Designing a minibinder against a GIY-YIG nuclease family protein

The target, a GIY-YIG nuclease family protein from Chloroflexota (possibly one domain of it): MPPRTPGTYALLIRLERELTLTVGRLGTFVLAPGWYVYLGSALGGLAARLARHESREKRLRWHIDYLLAQAELVEAWWAAGSERQECRWAQAVLRLPGATVPIRRFGASDCRCPAHLVAFTDRPHRQDLAALLWAGSAGRLVGQVANLSLDRTG

The starting design, an 87-residue minibinder: QKTYDPENPEDIKEFIKELKKLAKKFGGEFEKLWEEVEKLIKIMGMDEENISEGALMDIVDVLEENIKKLGPEEAKELEKILKSLPQ

The site was rich in arginine. Binder helix 3 paired D58 and D61 with target R49, and E64 with target R52 and R61, while its M57 and V60 rested on target W62. The start of that helix met target S109 and D110, helix 4 lay by target R59 and R61, and the N-terminal loop reached target R25. All structures and binding effects described here were computed, not measured. Each mutant was built on and compared with the incumbent, the best design up to that point.

1. Modelling D58W/E65S suggested far poorer binding. Binder D58 had formed a salt bridge with target R49 and a hydrogen bond to the backbone of target L43, while binder E65 had touched target A48. The mutant could not be placed reliably, so its contacts were unknown. Replacing a small, well-paired acid with a bulky ring was a plausible cause.

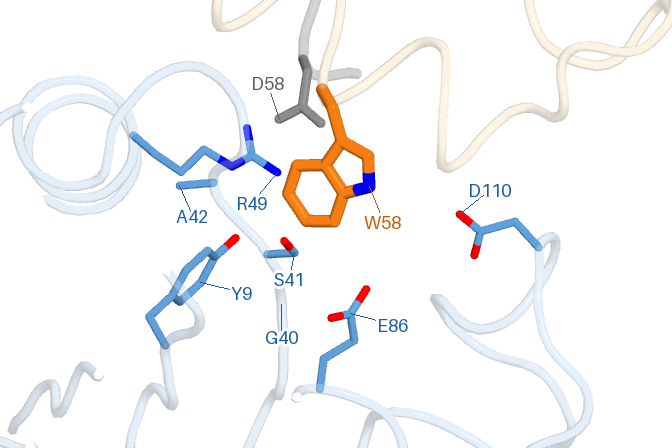
D58W among target residues including R49, E86 and D110, with the old side chain gray, the new one orange and the target blue. These views use one predicted model apiece and draw its polar contacts as dashes; the description keeps to bonds found in a majority of the models.

2. K83D outperformed the incumbent in the prediction and was kept. The helix 4 lysine had lain against target R59, placing two positive groups together. Aspartate preserved the contact and added a salt bridge, probably turning repulsion into attraction. Binder D58 also gained a bridge to target R84.

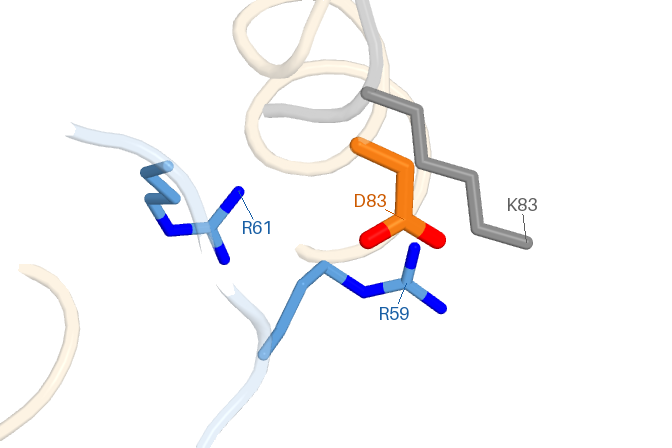
K83D beside target R59 and R61.

3. What E53I/L56I did to predicted binding was weaken it. In helix 3, I53 gave up glutamate's hydrogen bond to target S109, though it made a backbone bond to target D110. Residue 56 still leaned on target W62, and binder L40 lost target L43. The missing polar contact may have mattered, as may placing two beta-branched residues in a helix.

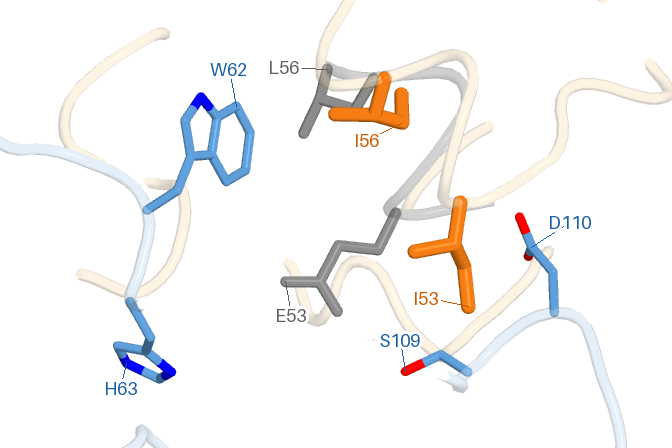
E53I/L56I with target W62, H63, S109 and D110.

4. G54E/V60L was expected to render the binder less potent than the incumbent. Binder residue 54 moved its backbone hydrogen bond from target D110 to S109 and brought an acid toward an already acidic spot. Binder L60 reached target R61 as well as W62, but salt bridges to target R84 and R52 disappeared. Either mutation could have been responsible.

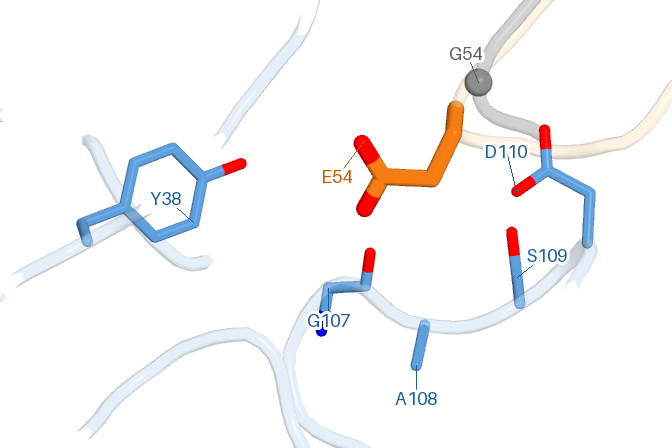
G54E near target G107, A108, S109 and D110.

5. With E7M/D61E, the complex was predicted to form less readily. In the incumbent's model, binder loop residue E7 hydrogen-bonded to target H63; methionine offered only packing, against target G24, L26 and H63. Binder E61 kept the bridge to target R49, but those to target R84 and R52 were lost, perhaps because the longer acid disturbed its neighbours.

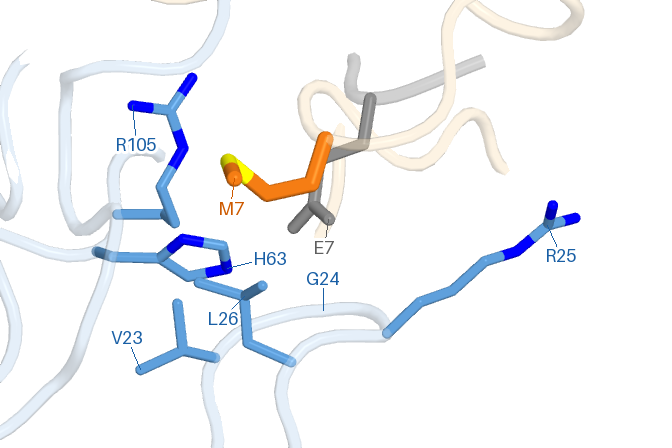
E7M near target G24, R25, L26 and H63.

6. Modelling E7N suggested poorer binding. This binder residue left target H63 and bonded instead to the backbone of target R105 and G107. The binder also lost D5's bridge to target R25, S52's hydrogen bond to target D110 and L40's contact with target L43. The new bonds apparently did not repay those losses.

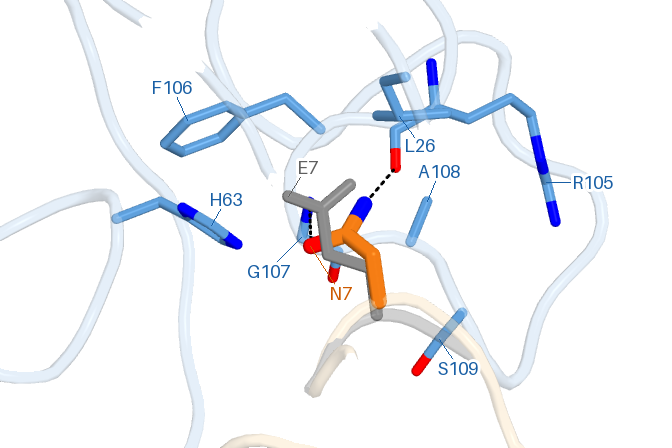
E7N near target H63, R105 and G107, with the old binder laid onto the new pose.

7. D58Y/E64V fell far below the incumbent in the prediction. Binder Y58 lay against target L43 and G44 but lacked aspartate's hydrogen bonds to their backbone and its bridges to target R49 and R84. Binder V64 merely grazed target R61, where glutamate had bridged both R52 and R61. The binder shifted, probably because it had lost two acids that held helix 3 against the arginines.

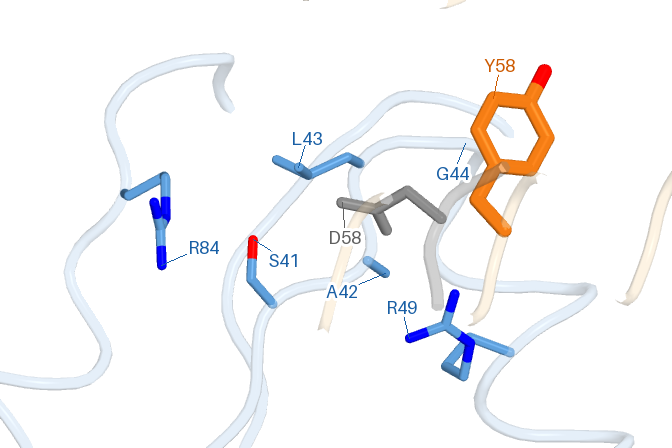
D58Y among target L43, G44, R49 and R84.

8. What S52T/E53P did to predicted binding was strengthen it, and both mutations were kept. Binder T52 retained the hydrogen bond to target D110 and added packing there. Binder P53 touched target S109 without bonding to it, and binder E7 supplied that hydrogen bond instead. Proline often suits a helix's first turn, so the pair may have steadied the start of helix 3.

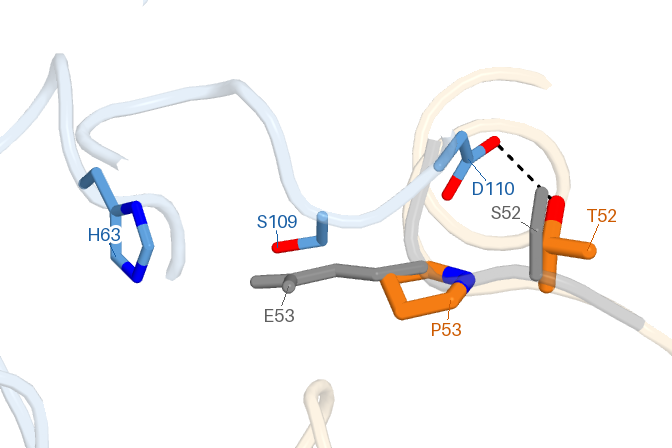
S52T/E53P with target H63, S109 and D110.

9. D58E/D61Q was expected to render the binder far less potent. Binder E58 still engaged target L43 and R49 but no longer bridged R84, and binder Q61 reduced a salt bridge with target R49 to a hydrogen bond. The start of helix 3 also lost contacts with target S109 and D110. Both length and charge may have mattered in this cluster.

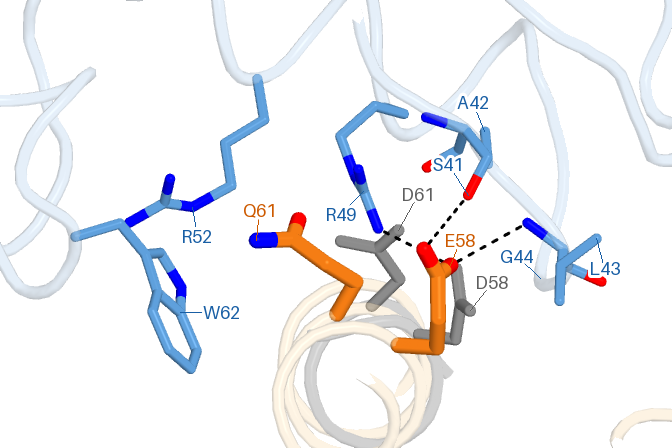
D58E/D61Q near target A42, L43, R49 and R52.

10. With P6V/G54R, the complex was predicted to form more readily, and this mutant became the incumbent. Binder loop residue 6 touched target W62 as before. Binder R54 kept the backbone bond to target D110 and added salt bridges to target E86 and D110. Reaching both acids plausibly outweighed sitting close to positive target R84, although a contribution from the valine could not be excluded.

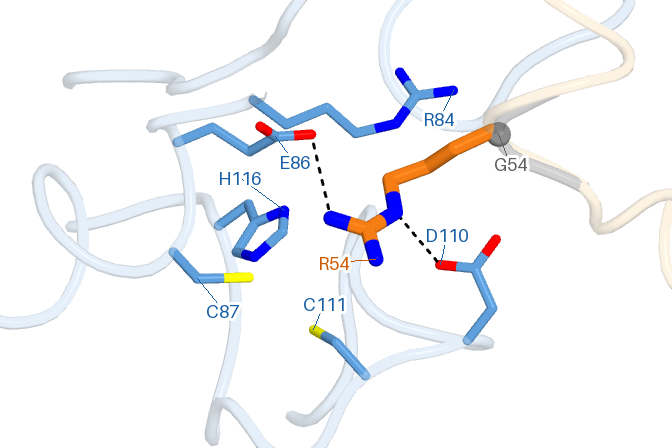
G54R among target R84, E86, D110 and H116.

11. Modelling E7D/V60A suggested poorer binding. Binder D7 still hydrogen-bonded to target S109, and binder A60 still touched target W62, so the contacts did not explain the result. Alanine may simply have covered less of the tryptophan ring.

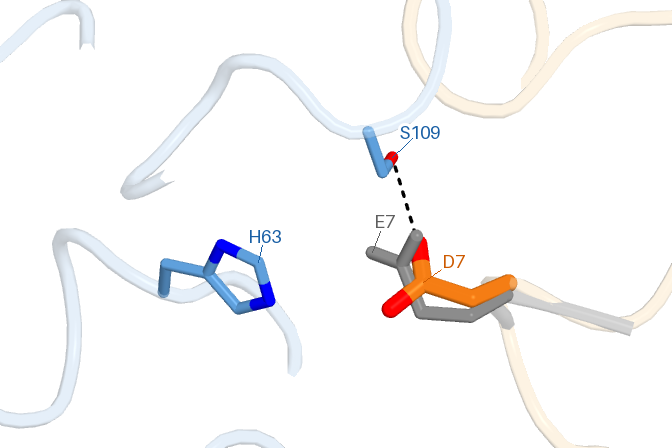
E7D beside target H63 and S109.

12. R54K/D83S underperformed the incumbent in the prediction. Binder K54 bridged target E86 but lost both the salt bridge and the backbone bond to target D110; arginine's broad guanidinium group may span two acids better than a single amine does. Binder S83 also gave up the bridge to target R59, so the cost could have come from either position.

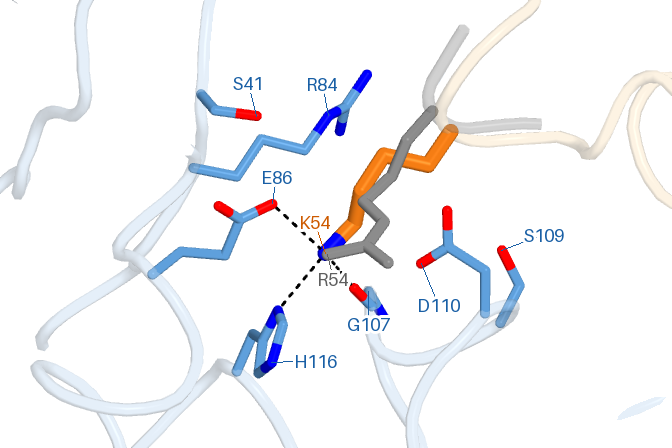
R54K near target R84, E86, G107 and D110.

13. What V62T/E65K did to predicted binding was weaken it. Both helix 3 residues had been marginal, brushing target G44 and A48 respectively. Threonine made no lasting contact, while lysine hydrogen-bonded to the backbone of target G44. These contacts gave no clear reason for the decline, though extra positive charge may have suited the site poorly.

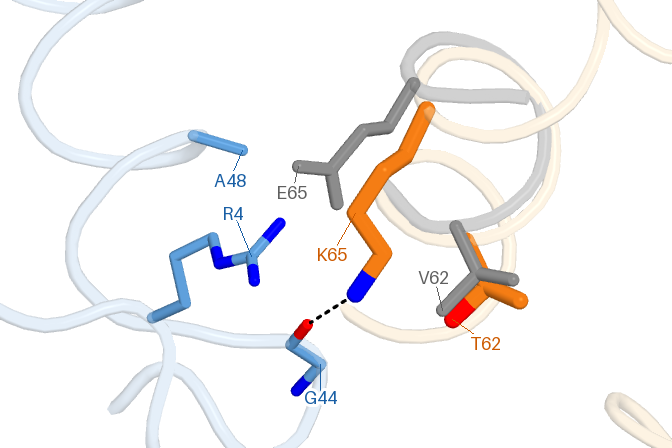
V62T/E65K with target R4, G44 and A48.

14. E65V/P86Q was expected to render the binder more potent, and both mutations were carried forward. Binder V65 only skimmed target A48, as glutamate had, and Q86 in the binder's tail made no persistent contact. Its neighbour Q87 gained a hydrogen bond to the backbone of target R61. Removing proline may have let the tail settle, but neither new side chain's contacts explained the gain.

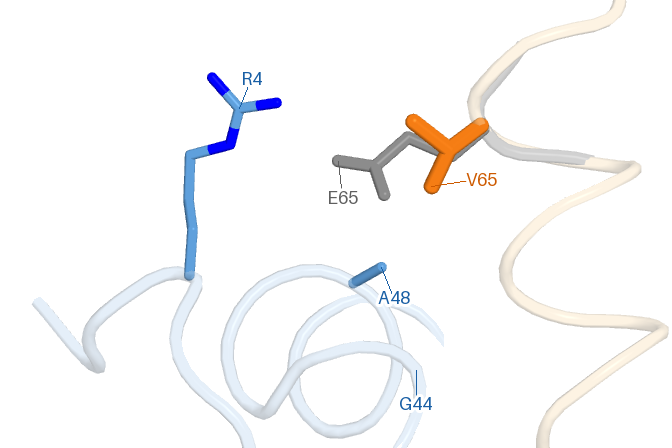
E65V with target R4, G44 and A48.

15. With D61N, the complex was predicted to form less readily. Binder D61 had packed against target R49 and formed a salt bridge with it; asparagine scarcely reached target G45 and R49. Because this lone mutation removed charge while nearly preserving shape, it was good evidence that the charge mattered.

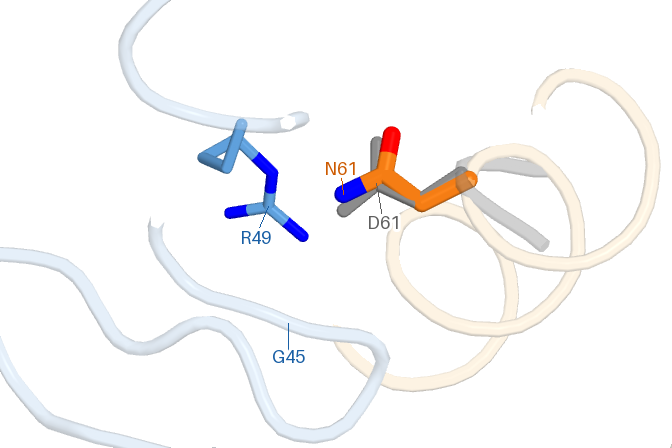
D61N beside target G45 and R49.

16. Modelling R54E/D83K suggested poorer binding. Binder E54 found hydrogen bonds to target A108 and S109, but lost both salt bridges and sat near negative target D110. Binder K83 again faced positive target R59. Each reversal replaced attraction with likely repulsion, consistent with the earlier mutants at these positions.

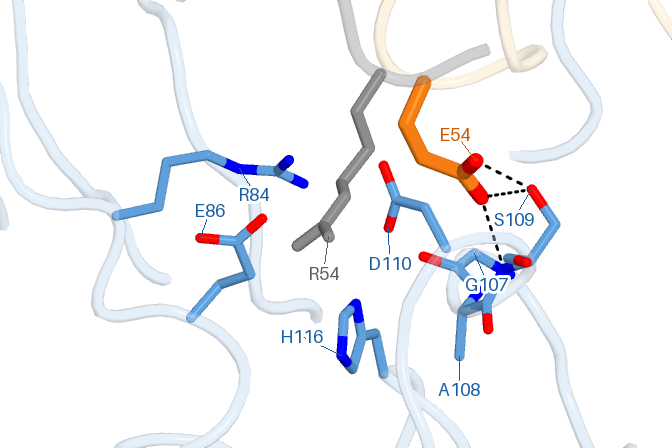
R54E near target E86, A108, S109 and D110.

17. L85W trailed the incumbent in the prediction. Either side chain at this position in the binder's tail rested on target R61, but with tryptophan, binder Q87 lost its hydrogen bonds to target H63 and the R61 backbone. The larger ring may have displaced the tail, at a cost that new packing elsewhere did not cover.

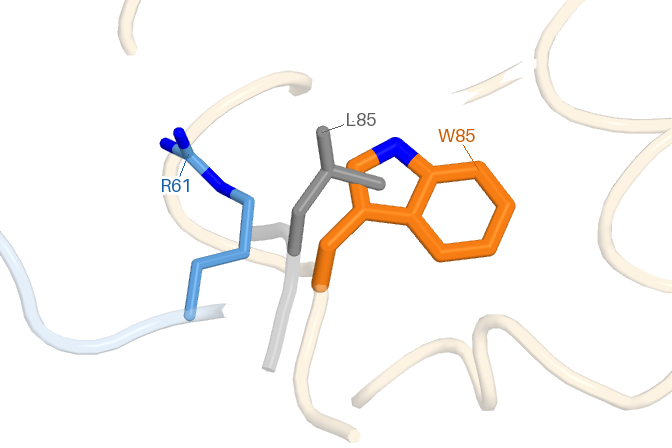
L85W beside target R61.

18. What D5E/A55D did to predicted binding was leave it about as it was, so the incumbent stayed. Binder E5 kept the loop's bridge to target R25, and D55 in helix 3 added one to target R84. Binder Q87, however, lost its hydrogen bonds to target R61 and H63, so gains and losses may have cancelled.

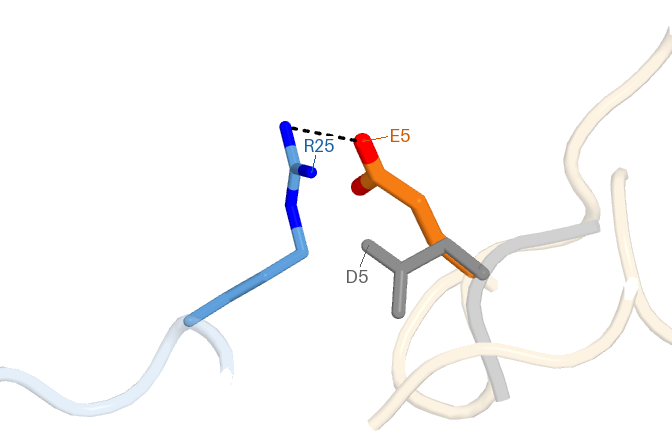
D5E beside target R25.

The best design was mutant 14, which carried P6V/S52T/E53P/G54R/E65V/K83D/P86Q. It was predicted to bind far better than the starting design, with a confidently modelled interface.

Its sequence: QKTYDVENPEDIKEFIKELKKLAKKFGGEFEKLWEEVEKLIKIMGMDEENITPRALMDIVDVLEVNIKKLGPEEAKELEKILDSLQQ

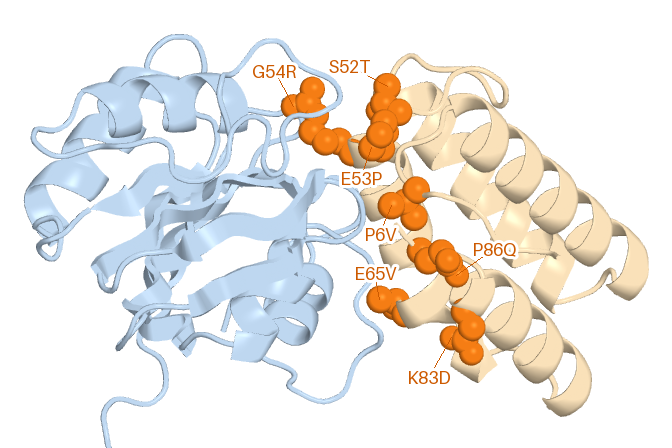
The whole final complex, with the target pale blue, the binder pale orange and the side chains that differ from the start as orange spheres.

The predictions favored a binder that met the target's arginines with acids: D58 against target R49 and R84, D61 against R49, E64 against R52 and R61, and D83 against R59. Single mutations supported the charges at binder positions 61 and 83. All three large predicted losses involved replacing binder D58, though always alongside another mutation. The patch at target E86 and D110 called for the opposite charge, and the favored design placed R54 there, just after T52 and P53.

Around these charges, the favored binder kept hydrophobic side chains against target W62 (V6, L56, M57 and V60) and target L43 (L40 and M44), with E7 and Q87 supplying hydrogen bonds near the chain ends. The predictions argued against neutralizing or enlarging the central acids of helix 3, placing like charges opposite target R59 or D110, replacing binder E7, and putting a bulky ring at binder position 85.